The starting design is a nanobody that sits across a helix and a strand of its target, a EutP/PduV family microcompartment system protein from Vibrio parahaemolyticus. Nothing here is measured in a lab: the structures are computed, and each outcome is a prediction about the interface.

Target: NMKKILIIGNSGSGKSWLSKQLSRKLQLQEVNLDSIVWEPGGYNQKRSTGAIENEIASIKSQCKWVVEGVFGALAEQLVFSADMLLFLDLEWSECE

Starting nanobody: EVQLVESGGGLVQAGGSLRLSCVASGITISDLVLAWYRQPPGNERDWVATIIDGRTFYADSVKGRFTVSRDNAKNTLYLQMNSLEPEDTATYYCWDVTNDIWGQGTLVTVSS

This is the structural model for those sequences.
């Protein structure tokens, strides 16, 4: 299926809003990459590498999703699994 | 009956331009997630461009050369294709991603 969507943007770019719109319009599970990296509860504690890798593998195993995050190594692991790659705020995304 | 009909395909020399149209009937396109996909001969469909609430997104291979737009008054999705290359040869489909409805496609052939 062709509904694996990766949204890349900086904080404040509207990526969470777009993710919610796509989730609602297309009935896709939302994943925020920050929620994979950081432990729950608002503390600044990073998850272990193994836990992060398990979450990425779980996402890749599914046939449809919308994942949003900032550009970086974690997002890059999903680029080849995505059907659409949506860059928000093109001026900032051009830093890479 | 909801229907998407693509048109505007044809034979064009490398470096040329074409504008594809996708006319919708039976549904209003203004709030839909709409996309263009293409299927090169003997290959699977590849994503080309998407339009969501006035925002546009493009595959790297077409960025800067293709422009997607929506005319709500004419209920039509457009794909302006400039600087065409032989690798752009494909059948182009519009897709109502929201309702999972595909057009029948329009063939674009780019010759050297």
């Amino acid at each position: 299926n062709m509904k694996k969507i990766l949204i890349i943007g900086n904080s404040g770019s509207g990526k969470s809003w777009l993710s919610k719109q796509l989730s609602r319009k297309l009935q896709l599970q939302e994943v925020n990459l920050d929620s994979i990296v950081w432990e729950p509860g608002g503390y600044n504690q990073k998850r272990s590498t193994g836990a992060i890798e398990n979450e990425i593998a779980s996402i890749k195993s599914q046939c449809k999703w919308v994942v949003e995050g900032v550009f970086g190594a974690l997002a890059e692991q999903l680029v080849f699994s995505a059907d659409m790659l949506l860059f928000l705020d093109l001026e900032w995304s051009e830093c890479e | 009956e909801v229907q998407l009909v693509e048109s505007g395909g044809g034979l064009v020399q490398a470096g040329g331009s074409l504008r594809l149209s996708c006319v919708a009937s039976g549904i209003t396109i203004s709030d839909l997630v709409l996309a263009w996909y293409r299927q090169p001969p003997g290959n699977e469909r590849d994503w080309v461009a998407t339009i969501i609430d006035g925002r546009t997104f493009y595959a790297d291979s077409v960025k800067g050369r293709f422009t997607v737009s929506r005319d709500n008054a004419k209920n039509t999705l457009y794909l302006q294709m400039n600087s065409l290359e032989p690798e752009d040869t494909a059948t182009y489909y519009c897709w109502d991603v929201t309702n999972d409805i595909w057009g029948q496609g329009t063939l674009v052939t780019v010759s050297s």

With both chains numbered sequentially, the nanobody's Val33 and Ile52 rest on the target helix at Leu18, Leu22 and Leu26. Its Asp53 forms a salt bridge with the target's Lys25, which also hydrogen-bonds to the backbone of binder Asp31. The nanobody's Trp47, Thr50 and Phe57 cover the strand from Met84 to Leu88, while its Tyr37, Arg45, Trp95 and Trp102 surround the target's Met2. Each variant is compared with the parent, the best design so far.

What does V97I do in CDR3? The prediction is about level, so the parent stays. Like valine, isoleucine makes a backbone hydrogen bond to the target's Lys3 and lies against Leu26 and Met84. It adds some packing on Lys3, to no evident benefit.

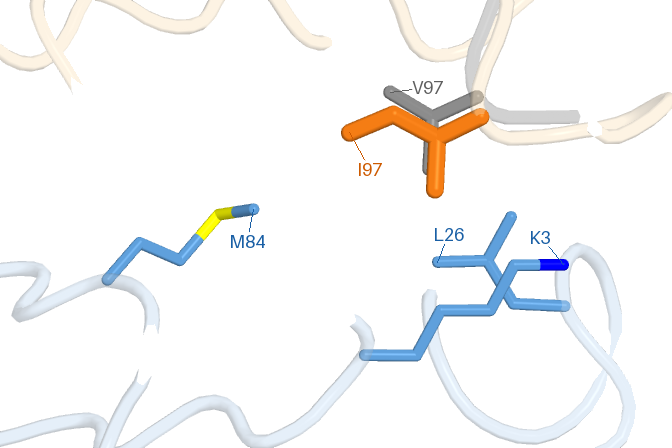
V97I beside target Lys3, Leu26 and Met84, with the old side chain gray, the new one orange and target residues blue. Throughout, dashed lines are the polar contacts of just the one model drawn; the text goes by what most predictions agree on, which may be fewer bonds.

How about T98I, next door? It is a large predicted loss. Thr98 only grazes the target's Lys25 and Leu26, yet with isoleucine the complex cannot be placed confidently. Such light contacts don't explain the drop.

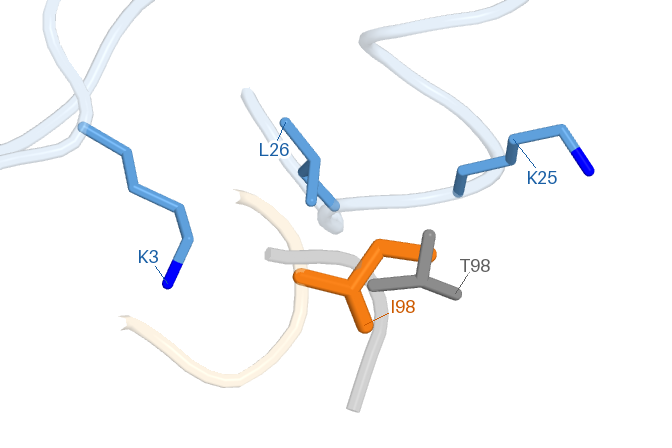
T98I with target Lys3, Lys25 and Leu26.

What happens with F57Y in CDR2 and D100V in CDR3? The pair comes out far behind in the prediction, with no reliable pose. Phe57 lies on the target's Leu86 and Leu88, where a hydroxyl may be unwelcome, and Asp100 brushes Lys3, whose charge it may complement. Either mutation could be responsible.

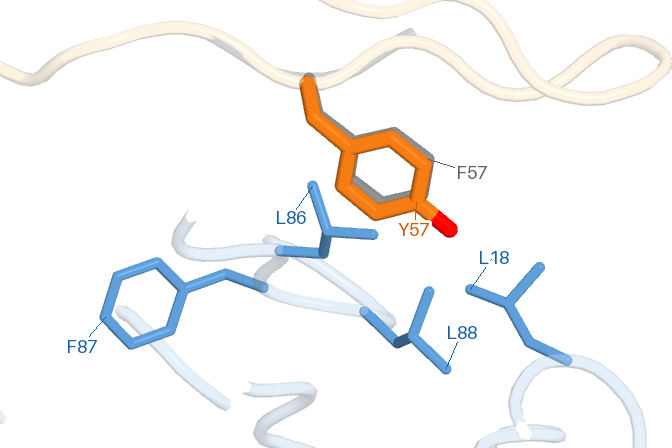
F57Y laid onto the parent's pose, near target Leu18, Leu86, Phe87 and Leu88.

How does V33E fare in CDR1? It is expected to hurt badly. Val33 rests on the target's Leu26, and the variant has no dependable pose. Burying a charge against leucine is probably costly, even with the target's Lys25 nearby.

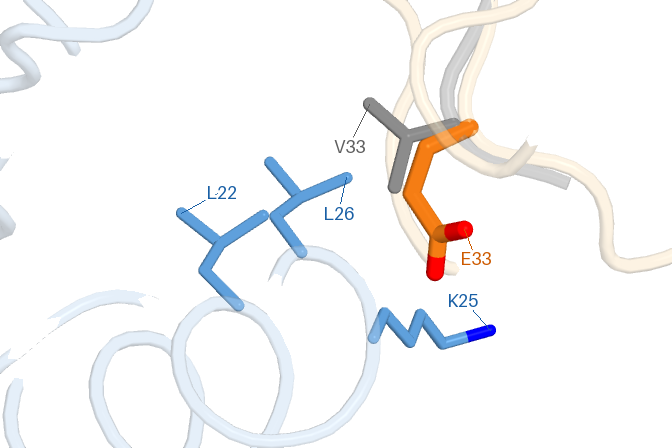
V33E laid onto the parent's pose, near target Leu22, Lys25 and Leu26.

And V33L with A35W, both in CDR1? This variant is a poorer predicted binder. Leu33 adds the target's Lys25 to its Leu26 contact, and Trp35 reaches Leu22, Met84 and Leu86, where alanine only skimmed Met84. But the pose shifts: binder Asp31 loses its hydrogen bond, and Tyr37 and Arg45 leave the target's Met2. The added bulk seems to buy new contacts at the expense of existing ones.

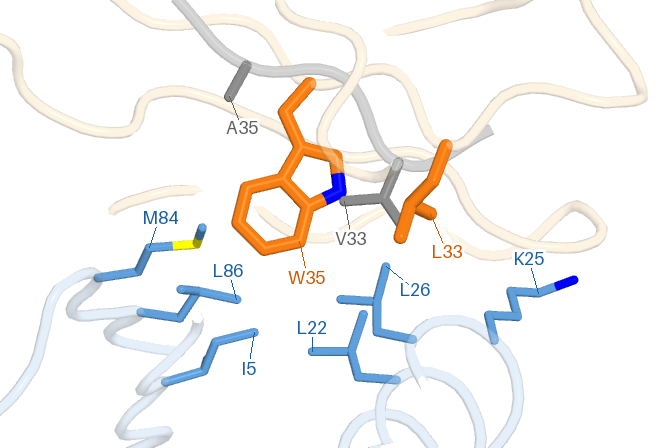
V33L and A35W among target Ile5, Leu22, Lys25, Leu26, Met84 and Leu86.

What does T98Y bring to CDR3? It brings a large predicted loss. The threonine's faint contact with the target helix gives way to an uncertain pose. As with isoleucine, the larger side chain may disturb the loop's shape.

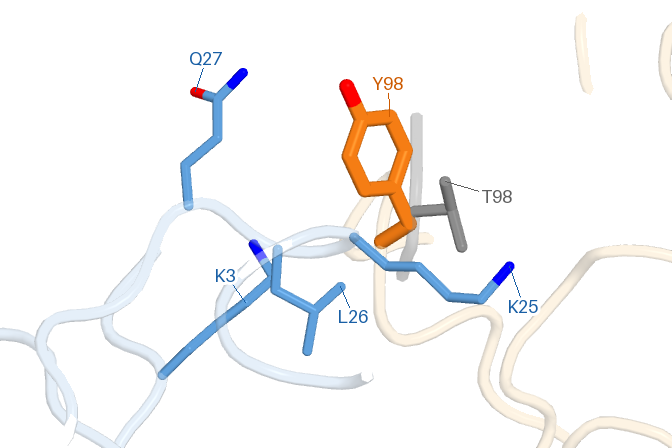
T98Y with target Lys3, Lys25, Leu26 and Gln27.

What about W95N, at the base of CDR3? The prediction hardly moves, and the parent is kept. Trp95 lies against the target's Met2 and Lys3, whereas asparagine holds no lasting contact, and binder Ile52 also slips off Leu18. Perhaps the other residues around Met2 make the ring dispensable.

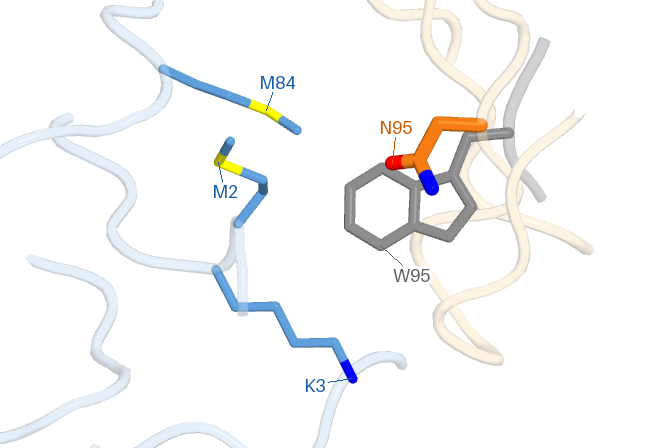
W95N near target Met2, Lys3 and Met84.

How does A35V turn out in CDR1? It falls far behind in the prediction. Ala35 scarcely meets the target's Met84, and valine leaves no trustworthy pose. Branching may disturb the nanobody's own packing, but the contacts don't settle it, and the variant carrying tryptophan here lost less.

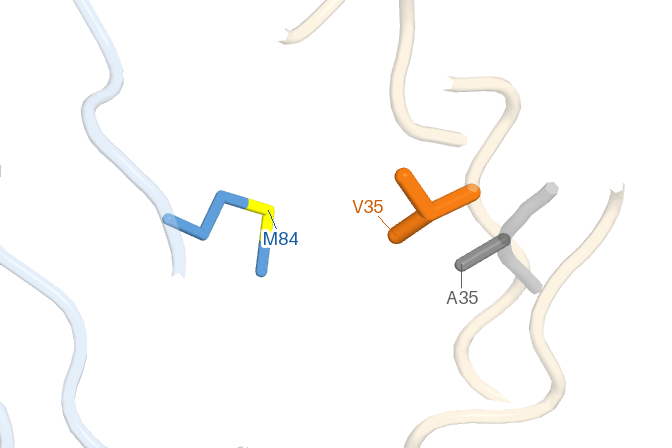
A35V beside target Met84.

What comes of D53E in CDR2? It is expected to hurt. Glutamate keeps the salt bridge to the target's Lys25 and adds packing on Trp17 and Lys25, while binder Arg45 loses Met2. The longer reach may bring a charge too close to nonpolar surface.

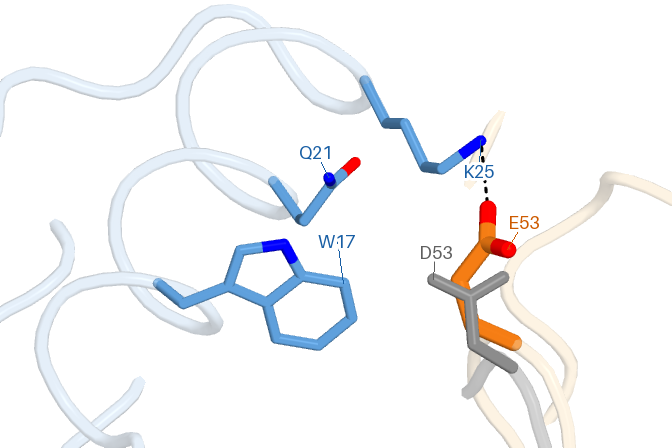
D53E with target Trp17, Gln21 and Lys25.

What if CDR2 takes T50S and D53M together? The result is a predicted gain, and it becomes the parent. Met53 gives up the salt bridge to lie along the target's Trp17, Gln21 and Lys25, while Ser50 nearly lets go of Met84. Elsewhere in the binder, Tyr37 gains a hydrogen bond to the backbone of Met2, Ile52 trades Leu18 for Leu86, and Val97 packs against Lys3. Nonpolar contact with the helix plausibly helps, though the two mutations cannot be separated.

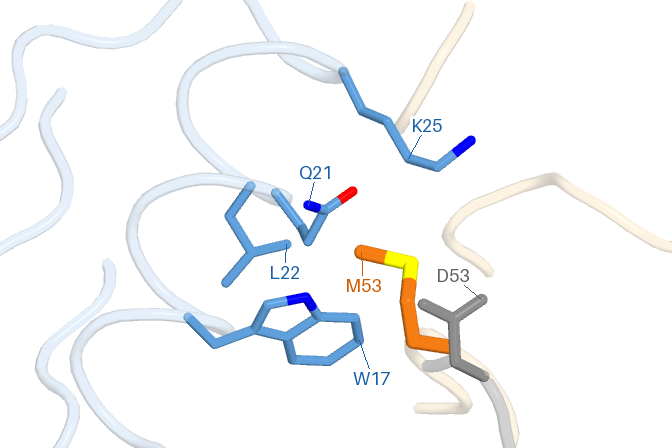
D53M with target Trp17, Gln21, Leu22 and Lys25.

How do R55Y in CDR2 and D100S in CDR3 perform? They make a much poorer predicted binder, without a settled pose. Arg55 and Asp100 have only glancing contacts, with the target's Leu88 and Lys3 respectively, which explain little. Both variants that replace Asp100 fare badly, but each carries another mutation.

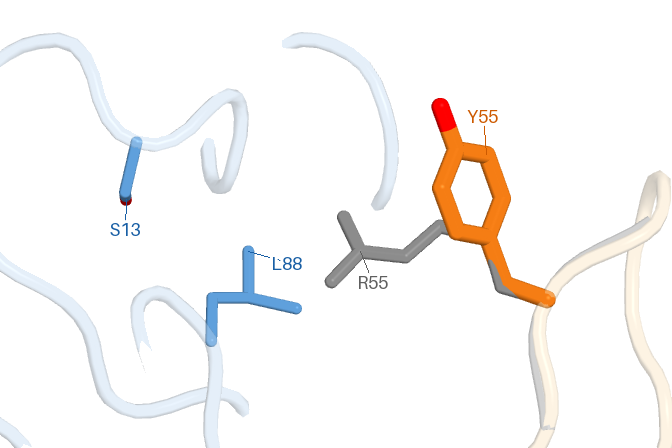
R55Y laid onto the parent's pose, near target Ser13 and Leu88.

What does M53F do in CDR2? It comes out ahead in the prediction and is carried forward. Phenylalanine keeps methionine's contacts with the target's Trp17, Gln21 and Lys25 and adds Leu18 and Leu22, while binder Thr98 settles against Lys25. The flat ring appears to fill this helix face better, and as the only mutation it earns the credit.

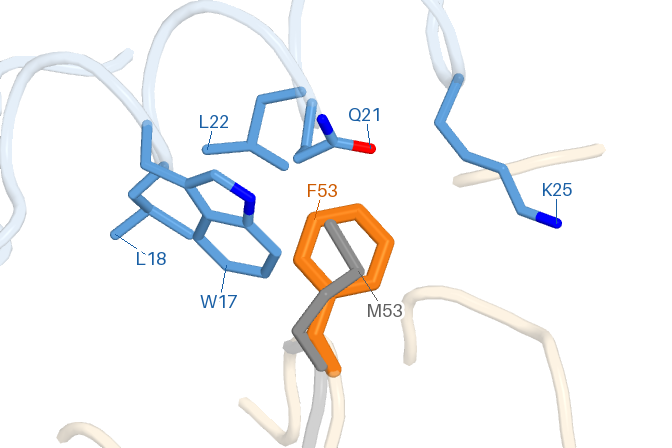
M53F among target Trp17, Leu18, Gln21, Leu22 and Lys25.

And F53S in CDR2 with V97L in CDR3? Together they are a predicted loss. Of the ring's partners on the target, serine keeps only Trp17. Leu97 preserves valine's contacts and adds Met84, and other contacts rearrange, with binder Thr98 leaving Lys25. The emptied helix face is the likelier cause, although leucine is not tested alone.

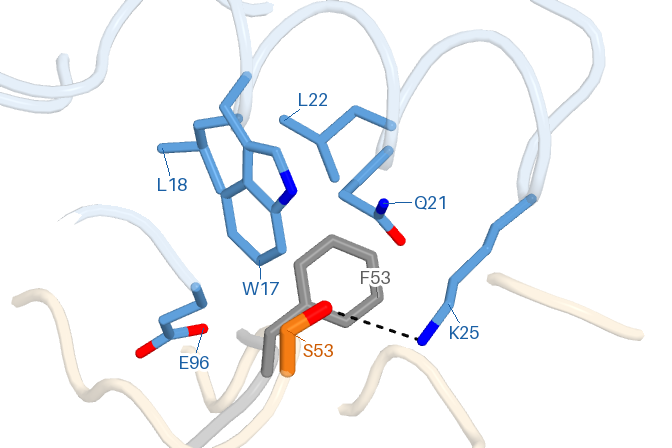
F53S with target Trp17, Leu18, Gln21, Leu22, Lys25 and Glu96.

How does T98M fare in CDR3? It is expected to hurt greatly. Thr98 now rests on the target's Lys25, and methionine leaves the pose in doubt. Flexibility evidently does not make a larger side chain acceptable here.

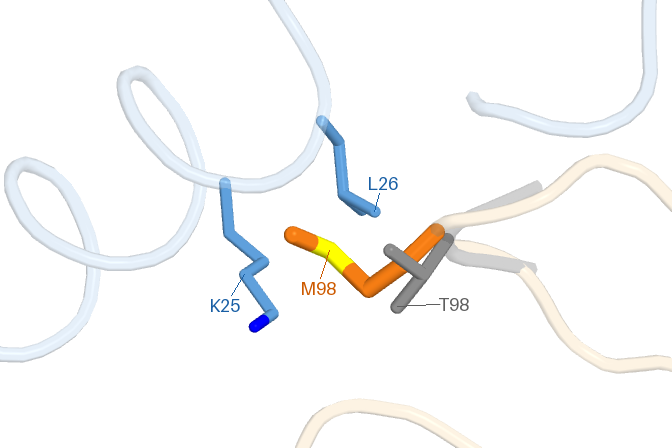
T98M laid onto the parent's pose, near target Lys25 and Leu26.

What about A35Y in CDR1 with I52F in CDR2? This variant is a far poorer predicted binder, with no convincing pose. Ala35 sits at the edge of the target's Met84, and Ile52 spans Leu22 and Leu86. Two new rings may crowd the space between helix and strand, though either alone could be at fault.

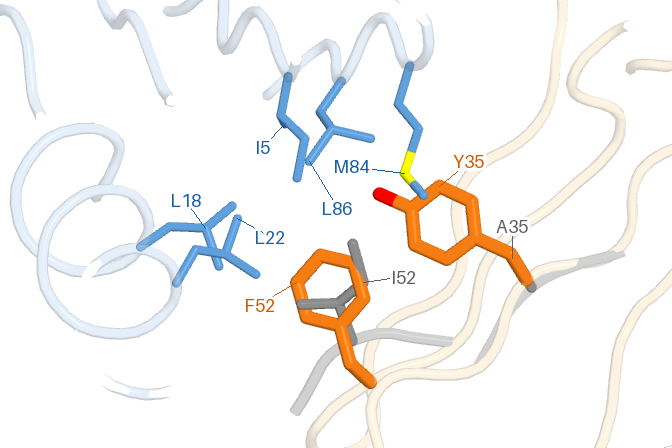
I52F and A35Y laid onto the parent's pose, near target Ile5, Leu18, Leu22, Met84 and Leu86.

What does T98V do in CDR3? It is a large predicted loss, and the pose is again uncertain. Valine is nearly the shape of the threonine that lies against the target's Lys25, so size alone cannot explain this position. Every replacement removes threonine's hydroxyl, which may support the loop, although no target contact shows this.

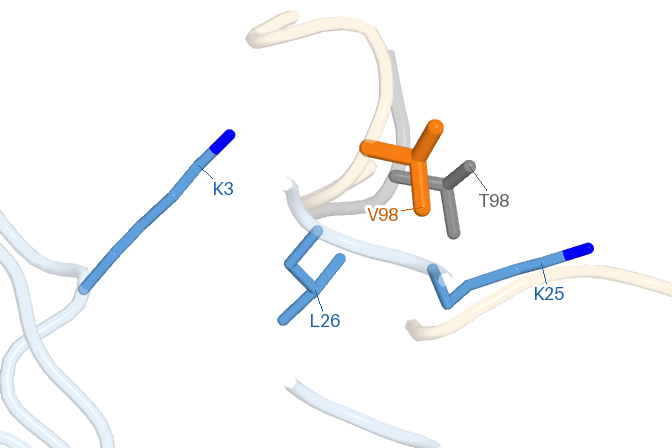
T98V laid onto the parent's pose, near target Lys3, Lys25 and Leu26.

The best design overall carries T50S and D53F. It is a much better predicted binder than the start, with a moderately confident interface.

Final nanobody: EVQLVESGGGLVQAGGSLRLSCVASGITISDLVLAWYRQPPGNERDWVASIIFGRTFYADSVKGRFTVSRDNAKNTLYLQMNSLEPEDTATYYCWDVTNDIWGQGTLVTVSS

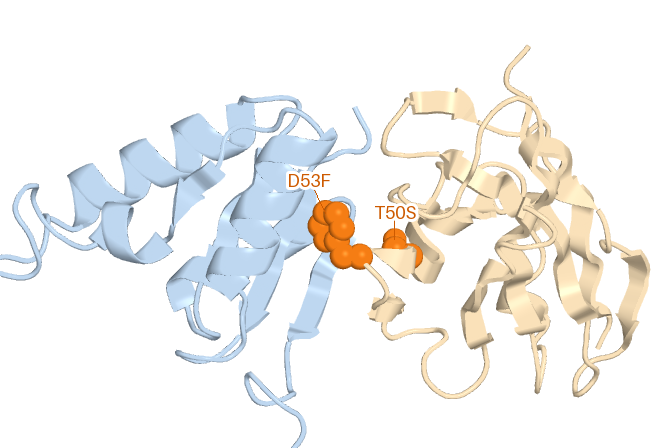
The final complex, with the target pale blue, the binder pale orange and side chains that differ from the start as orange spheres.

For this target, the predictions favor nonpolar coverage of both helix and strand. The clearest preference is at binder position 53, where phenylalanine spreads over the target helix from Trp17 to Lys25 and outdoes methionine, while designs keeping the salt bridge trail both. The binder's Val33 and Ile52 supply aliphatic packing, its Trp47 and Phe57 cover the strand, and its Tyr37, Arg45 and Trp102 hold the target's Met2, with backbone hydrogen bonds from binder Asp31 and Val97.

Position 97 tolerates isoleucine and position 95 asparagine, but the predictions favor keeping threonine at 98 and alanine at 35, light as their contacts are. They argue against a negative charge at 33 and, less certainly, against replacing Asp100 or adding bulk between helix and strand.